The target was a TIGR01244 family phosphatase from Silanimonas sp.

Target sequence: MELRCLTPELCVAGQIDPTDLPAIAEAGFGSVICNRPDGEQPDQPSWQAIEQAALQQGLRFAHLPVVGGLINAQQVQEFERLLASLPGPILAYCRSGQRCTVLWVYSQARHQAWPELLEQAARAGYDLRALAPPPQS

Starting minibinder sequence: NNEEEEKALEKFYEWAKEEAKDADELFDAADVLAASMYMQGYDYKKIVEVLEKIYEEWKKTFDEEDVKRLKRYIELVKAELKKQSQ

The predicted pose of the binder on its target:
């Protein structure tokens, strides 16, 4: 399992397995977020299987699926809400961690300069230079 | 404007042609492109058209399993776009 931390309170990863949850708990995470819809690959664990394993370890769990890069404002708002309300540190996962990272940079765009967010993503291993920033408000 | 749109798409195709080494990298790149187009308010049909062009260009490069994954990816995106446009 390869963890890529965006902040001390949020790490992202690709697909995890239910058998990873004991190690995730031992590493000190308080919560897991699944950003992956079921059924992208035949051998993909369901989000419910990951949820069950997380709950057995005393972790909180949320499912907020993102299909491709189709992230709307409600999903960004819900991700912000989860980051603020779930016990940290948080591990978010999807196929590769990239959709989680896109959600994160969108959620932070009102609070940090866009180039700084892209640099934080790049340090975690996610090249988002082609990503358009949200419209200014 | 259409000129900035076409330049962004050309940069993506050039990147995909030279840099993407497997289906996972292509999915990641396609996600960024789709996210950018969606955030900027592009018509949903245009986003699907672009993703289908990517599929047609790359389906002969990838093995049978990755081609199935790419087709599945596009179907999931189409379904989600229809859902969000309602």
């Amino acid at each position: 399992m390869e963890l890529r931390c965006l902040t001390p309170e949020l790490c992202v990863a690709g697909q995890i397995d239910p058998t990873d949850l004991p190690a995730i708990a031992e590493a000190g995470f308080g919560s897991v977020i699944c950003n992956r819809p079921d059924g992208e690959q035949p051998d993909q664990p369901s989000w419910q299987a990951i949820e069950q394993a997380a709950l057995q370890q005393g972790l909180r769990f949320a499912h907020l699926p993102v299909v491709g890069g189709l992230i709307n404002a409600q999903q960004v708002q819900e991700f912000e809400r989860l980051l603020a309300s779930l016990p940290g540190p948080i591990l978010a996962y999807c196929r590769s961690g990239q959709r989680c990272t896109v959600l994160w940079v969108y959620s932070q765009a009102r609070h940090q300069a866009w180039p700084e967010l892209l640099e934080q993503a790049a340090r975690a291993g996610y090249d988002l230079r082609a990503l358009a920033p949200p419209p200014q408000s | 404007n259409n000129e900035e749109e076409e330049k962004a798409l050309e940069k993506f195709y050039e990147w995909a042609k030279e840099e993407a080494k497997d289906a996972d990298e292509l999915f990641d790149a396609a996600d960024v492109l789709a996210a950018s187009m969606y955030m900027q308010g592009y018509d949903y049909k245009k986003i699907v058209e672009v993703l289908e062009k990517i599929y047609e260009e790359w389906k002969k490069t990838f093995d049978e399993e990755d081609v199935k994954r790419l087709k599945r990816y596009i179907e999931l995106v189409k379904a989600e776009l229809k859902k969000q446009s309602q």

All structures and binding effects described here were predicted by computation, and none was measured.

The first mutant carried Asp31Glu, in binder helix 2, where the aspartate lay against target Gly68 and formed a salt bridge with target Arg99. The calculation showed no real preference, so the starting design remained the reference. The longer glutamate bridged to both Arg95 and Arg99 of the target, but binder Asp24 lost a backbone hydrogen bond with that Arg95, perhaps cancelling the gain.

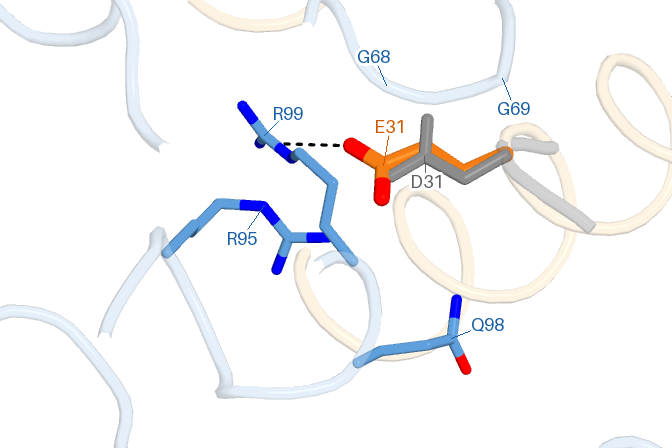
Asp31Glu, with the old side chain in gray, the new one in orange, and target residues including Gly68, Arg95 and Arg99 in blue. Each close-up shows one of several predicted models, with close polar atoms joined by dashes; the text counts only contacts that most of the models share.

Asp24Ala, Arg69Gln and Leu76Ala came together. Binder Asp24 had paired with target Arg95, while in helix 4, Arg69 sat near that same positive charge and Leu76 touched target Glu40. The calculation disfavored the mutant. Gln69 hydrogen-bonded to target Gln41, but both alanines made little contact, and the salt bridges from binder positions 24 and 31 disappeared. These losses may have outweighed any relief of charge repulsion.

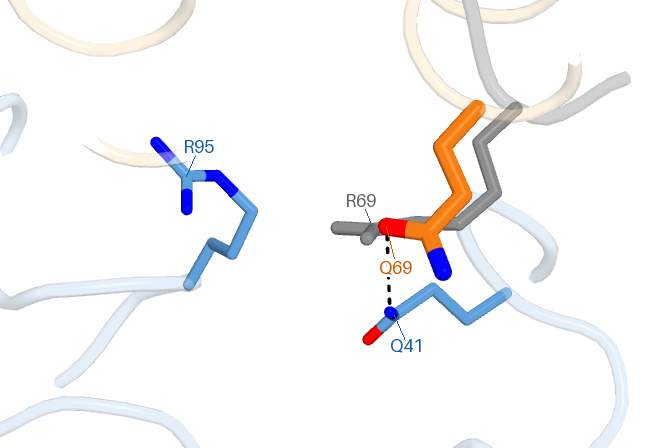
Arg69Gln beside target Gln41 and Arg95.

The next mutant combined Asp31Asn, Ser36Glu and Arg69Leu. Asp31 had paired with target Arg99, Ser36 had hydrogen-bonded to the backbone of target Ala130 and Ala132, and Arg69 had lain near target Arg95. This combination was strongly disfavored. It could not be placed reliably on the target, so no contacts were available to explain the result.

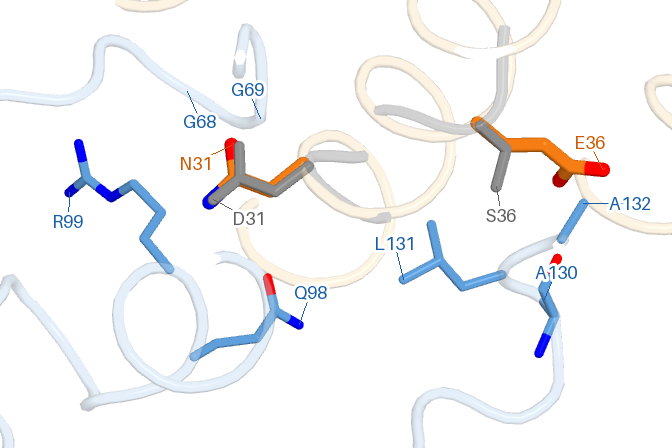
Asp31Asn and Ser36Glu with target Gly68, Arg99, Ala130 and Ala132.

Phe27Ile, Val32Ile and Leu76Ile changed residues that rested, respectively, on target Arg95, target Ala130 and Leu131, and target Glu40. The calculation favored this mutant, and it became the reference. Ile32 added contact with target Gln98 and Ile76 settled against target Val67, while Ile27 only grazed target Arg95 and binder Asp31 lost its salt bridge. Better nonpolar packing was a plausible reason, although no single edit could be credited.

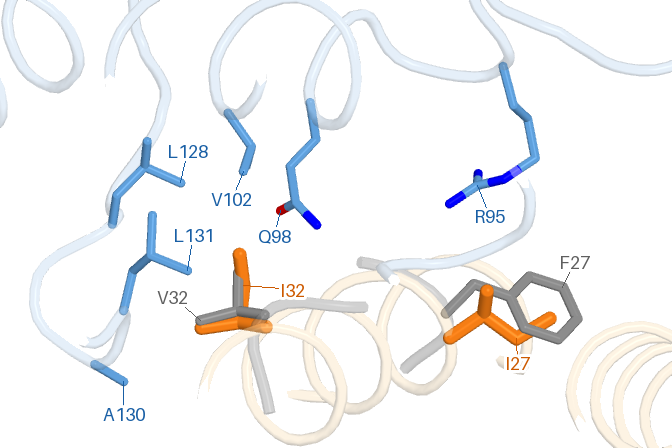
Val32Ile and Phe27Ile with target Arg95, Gln98, Ala130 and Leu131.

Ile27Asn, Asp28Ala and Leu81Ile were made on this new reference. Ile27 had only brushed target Arg95, whereas Asp28 formed a salt bridge with it and lay against target Gln98. Leu81 touched target Leu70. The mutant was heavily disfavored by the calculation. Contacts at positions 27 and 81 changed little, but Ala28 kept only a backbone hydrogen bond with target Gln98. The missing carboxylate was the likeliest cause, though it was not tested alone.

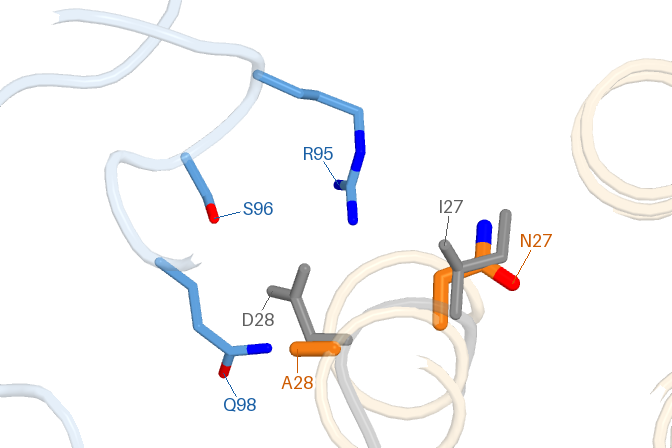
Asp28Ala and Ile27Asn near target Arg95, Ser96 and Gln98.

Asp31Glu was then tried in the current reference, where the aspartate touched target Gly68 and Gly69 and hydrogen-bonded to the latter's backbone. It was neither favored nor disfavored. Glutamate exchanged that bond for salt bridges to target Arg95 and Arg99, apparently an even trade, and Asp31 was retained.

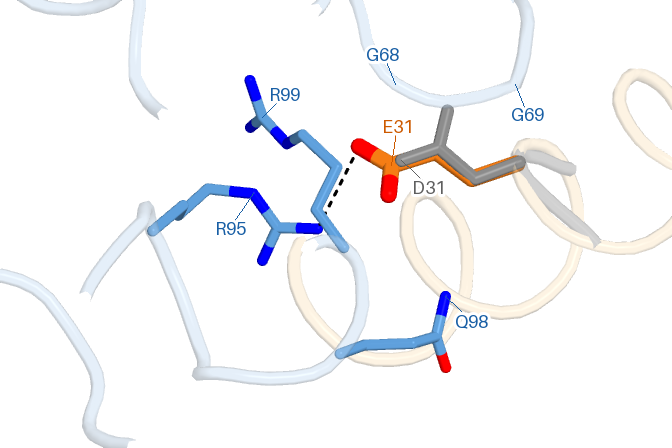
Asp31Glu among target Gly68, Gly69, Arg95 and Arg99.

Val77Glu put a charge in helix 4 where valine had touched target Leu70. The calculation was indifferent, and the reference stood. Glutamate only skimmed target residues 67 to 69, while binder Ile76 gained contact with target Glu40. The valine's contact therefore seemed dispensable.

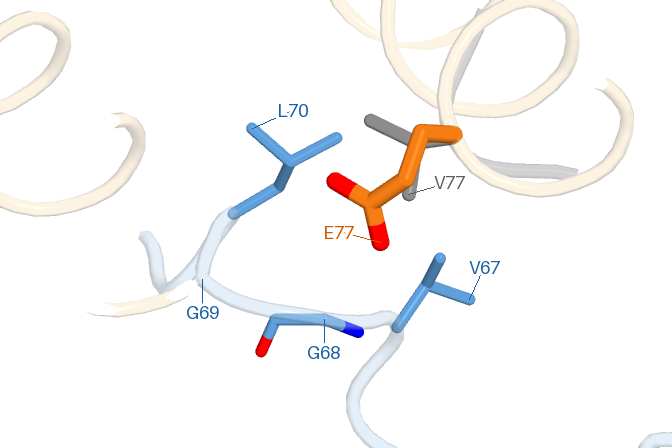
Val77Glu beside the target loop from Val67 to Leu70.

Another mutant joined Asp28Glu, Asp31Gln and Lys83Ile. Asp28 had engaged target Arg95 and Gln98, Asp31 had met target Gly68 and Gly69, and Lys83 had no lasting target contact. The calculation disfavored the set. Glu28 kept the salt bridge and added hydrogen bonds to target Ser96 and Gln98, Gln31 lost the bond to target Gly69, and Ile83 remained unengaged. With further gains elsewhere, the contacts did not clearly explain the decline.

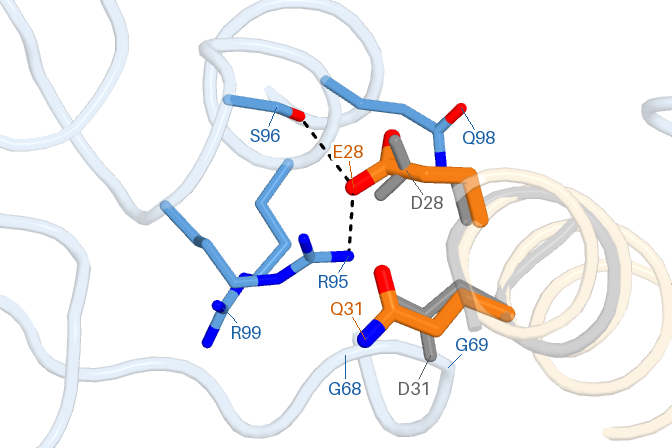
Asp28Glu and Asp31Gln with target Gly69, Arg95, Ser96 and Gln98.

Leu81Phe enlarged a helix 4 residue that leaned on target Leu70. The mutant came out about level with the reference and was not kept. Phenylalanine met the same leucine, suggesting that either nonpolar side chain could cover it adequately.

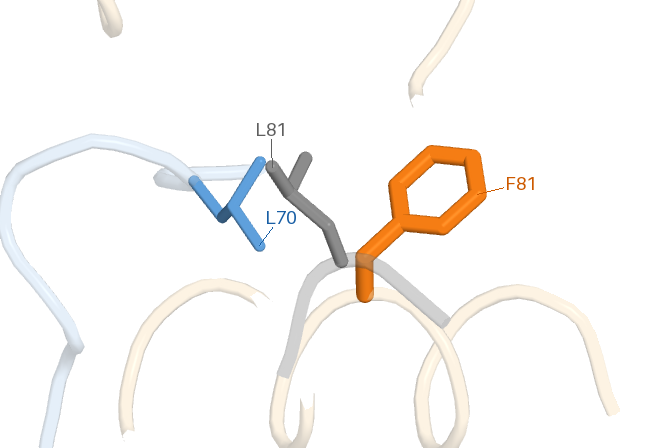
Leu81Phe next to target Leu70.

Asp24Tyr, Val77Phe and Glu80Val followed. Asp24 had paired with target Arg95, Val77 had touched target Leu70, and Glu80 had spanned target Val67 and Leu70. This mutant was disfavored by the calculation. Tyr24 gave up the salt bridge but hydrogen-bonded to target Gln41, Phe77 added contact with target Gly69, and Val80 no longer reached target Val67. Shortening residue 80 may have contributed, but the effects could not be separated.

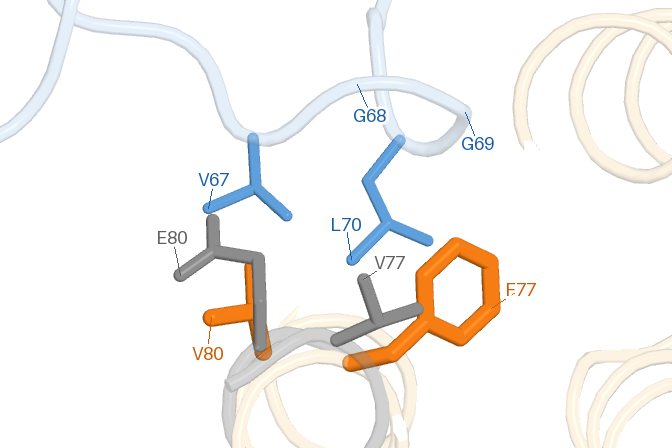
Val77Phe and Glu80Val with target Val67, Gly69 and Leu70.

Asp31Trp, Tyr73Leu and Leu81Phe all faced one target loop. Asp31 had hydrogen-bonded to its Gly69, Tyr73 had grazed its Gly68, and Leu81 had touched its Leu70. The calculation disfavored the mutant by a wide margin. Trp31 lay on the glycines without the hydrogen bond, and Leu73 made no persistent contact. Since Leu81Phe alone had been neutral, suspicion fell on the other two edits, especially the bulky ring replacing a small polar group.

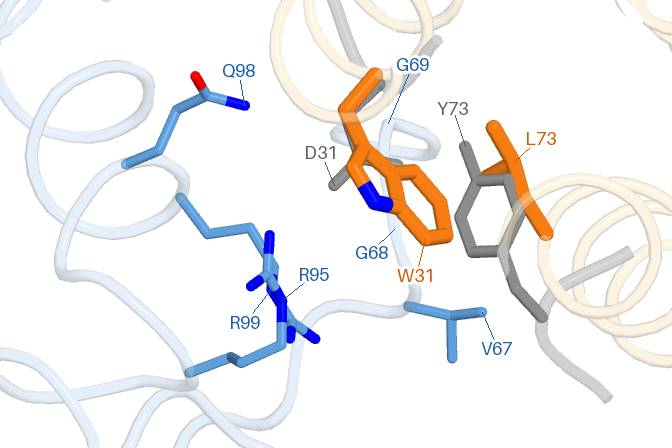
Asp31Trp and Tyr73Leu near target Gly68, Gly69, Arg95 and Arg99.

Ile32Lys, Ser36Val and Glu80Val were tested as a group. Ile32 had nestled against target Gln98, Ala130 and Leu131, Ser36 had bonded to the target backbone at Ala130 and Ala132, and Glu80 had covered target Val67 and Leu70. The group was sharply disfavored, and no dependable bound arrangement emerged. A charge in a largely nonpolar site and the loss of the serine hydroxyl were possible causes, inferred from chemistry alone.

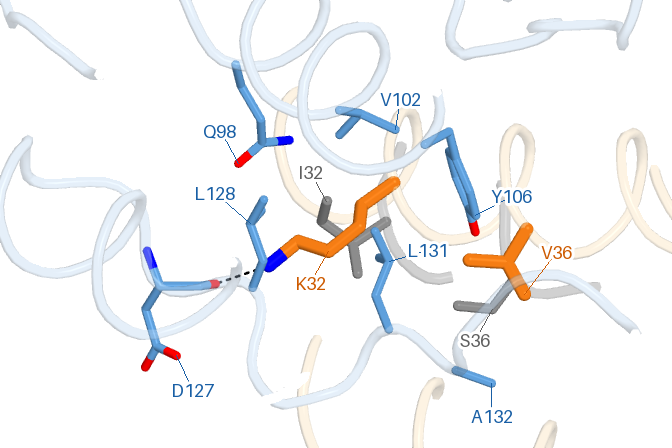
Ile32Lys and Ser36Val with target Gln98, Leu128, Leu131 and Ala132.

Glu80Arg reversed the charge of the residue lying across target Val67 and Leu70. The calculation disfavored it. Arginine kept the first contact and lost the second. Because the glutamate had shown no salt bridge to the target, the cost may have reflected fit as much as charge.

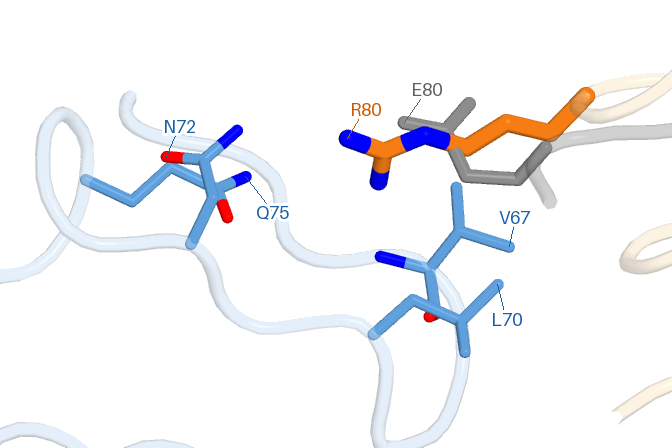
Glu80Arg with target Val67, Leu70, Asn72 and Gln75.

Gln40Asn shortened a helix 2 side chain that had rested on target Ala132. This edit was favored by the calculation and entered the reference. Asn40 hydrogen-bonded to the backbone of target Pro133. Nearby, binder Ala35 gained a backbone hydrogen bond to target Tyr106, and binder Ala34 and Met39 gained contacts with target Gly69 and Ile71, respectively, although binder Val77 left target Leu70. The shorter amide probably let this part of the helix sit more snugly.

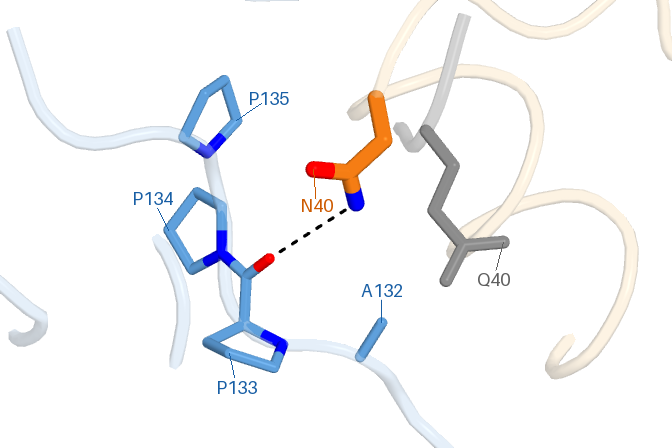
Gln40Asn beside target Ala132, Pro133, Pro134 and Pro135.

Glu5Ala altered a helix 1 residue with no stable contact to the target. The calculation favored neither version, so glutamate stayed. Alanine made no lasting contact either, as expected for a position outside the interface.

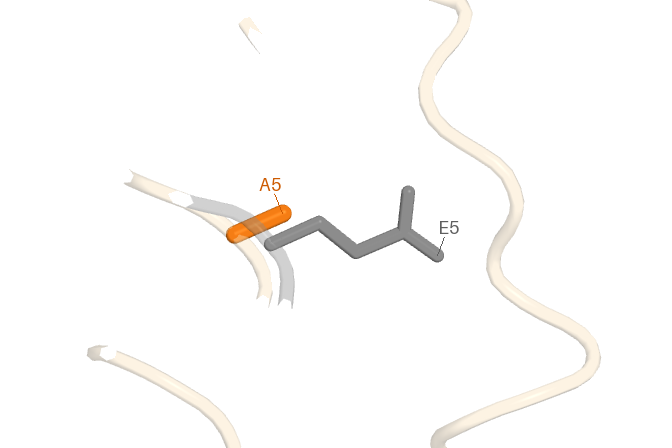
Glu5Ala, with no target residue close enough to be drawn.

Asp24Trp replaced a salt-bridge partner of target Arg95. The predicted result was essentially unchanged, and the edit was not carried forward. Tryptophan lay against target Gln41 and Arg95, and binder Arg69 was no longer close to the latter's like charge. Packing and reduced repulsion may have made up for the lost ion pair.

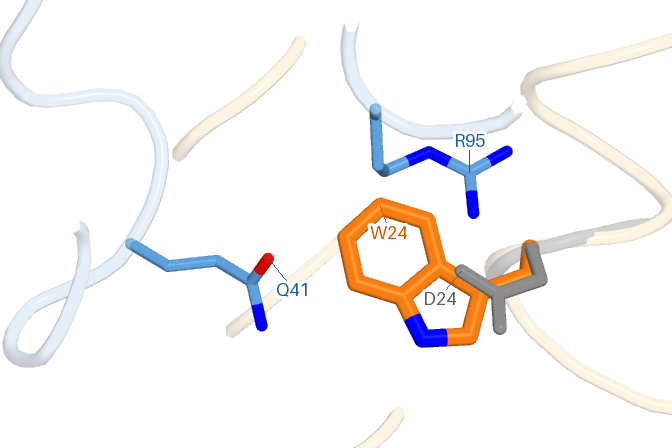
Asp24Trp with target Gln41 and Arg95.

Ser36Tyr changed the residue that hydrogen-bonded to the backbone of target Ala130 and Ala132. The mutant was disfavored. Tyrosine still touched target Ala132 but made neither bond, and the contacts recently gained by binder Ala34, Ala35 and Met39 vanished. The ring probably held its hydroxyl too far out and disturbed the seating of the helix.

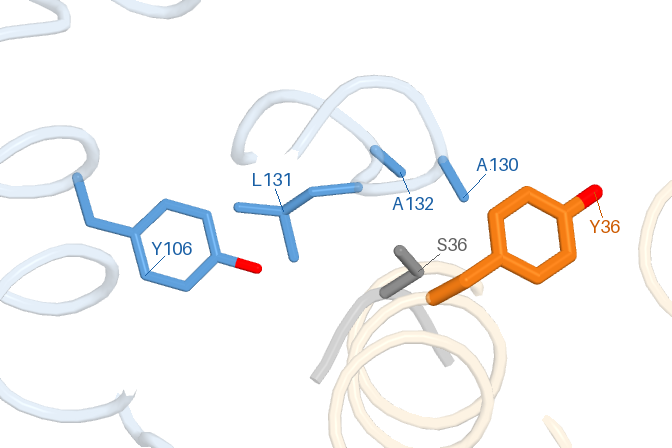
Ser36Tyr near target Tyr106, Ala130, Leu131 and Ala132.

The best design overall carried Phe27Ile, Val32Ile, Gln40Asn and Leu76Ile, and the calculation strongly favored it over the start.

Final sequence: NNEEEEKALEKFYEWAKEEAKDADELIDAADILAASMYMNGYDYKKIVEVLEKIYEEWKKTFDEEDVKRLKRYIEIVKAELKKQSQ

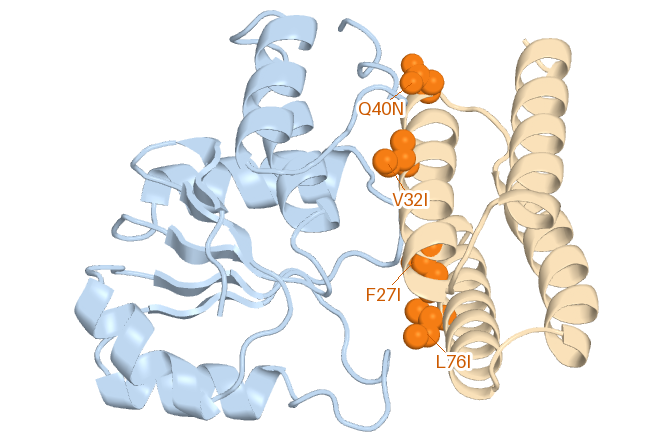
The whole final complex, with the target in pale blue, the binder in pale orange, and side chains that differ from the start as orange spheres.

Taken together, the predictions favored an interface carried mainly by binder helix 2. They favored aspartate at position 28 facing target Arg95, and isoleucine at 32 against target Leu128, Ala130 and Leu131, though both lessons came from combined edits. They also favored short polar side chains that bonded to the target backbone: Ser36, Asn40 and Asp31, where glutamate did equally well through salt bridges. Binder Tyr38 and Met39 added packing around target Ile71 but were never varied. On helix 4, the preferred design covered target Val67 and Leu70 with Ile76, Glu80 and a nonpolar residue at 81.

The predictions tolerated tryptophan at binder position 24 and glutamate at 77. They disfavored tyrosine at 36 and arginine at 80 as single edits, and most strongly disfavored combinations that removed the acid at 28, put tryptophan at 31, placed a charge at 32 or replaced the serine at 36.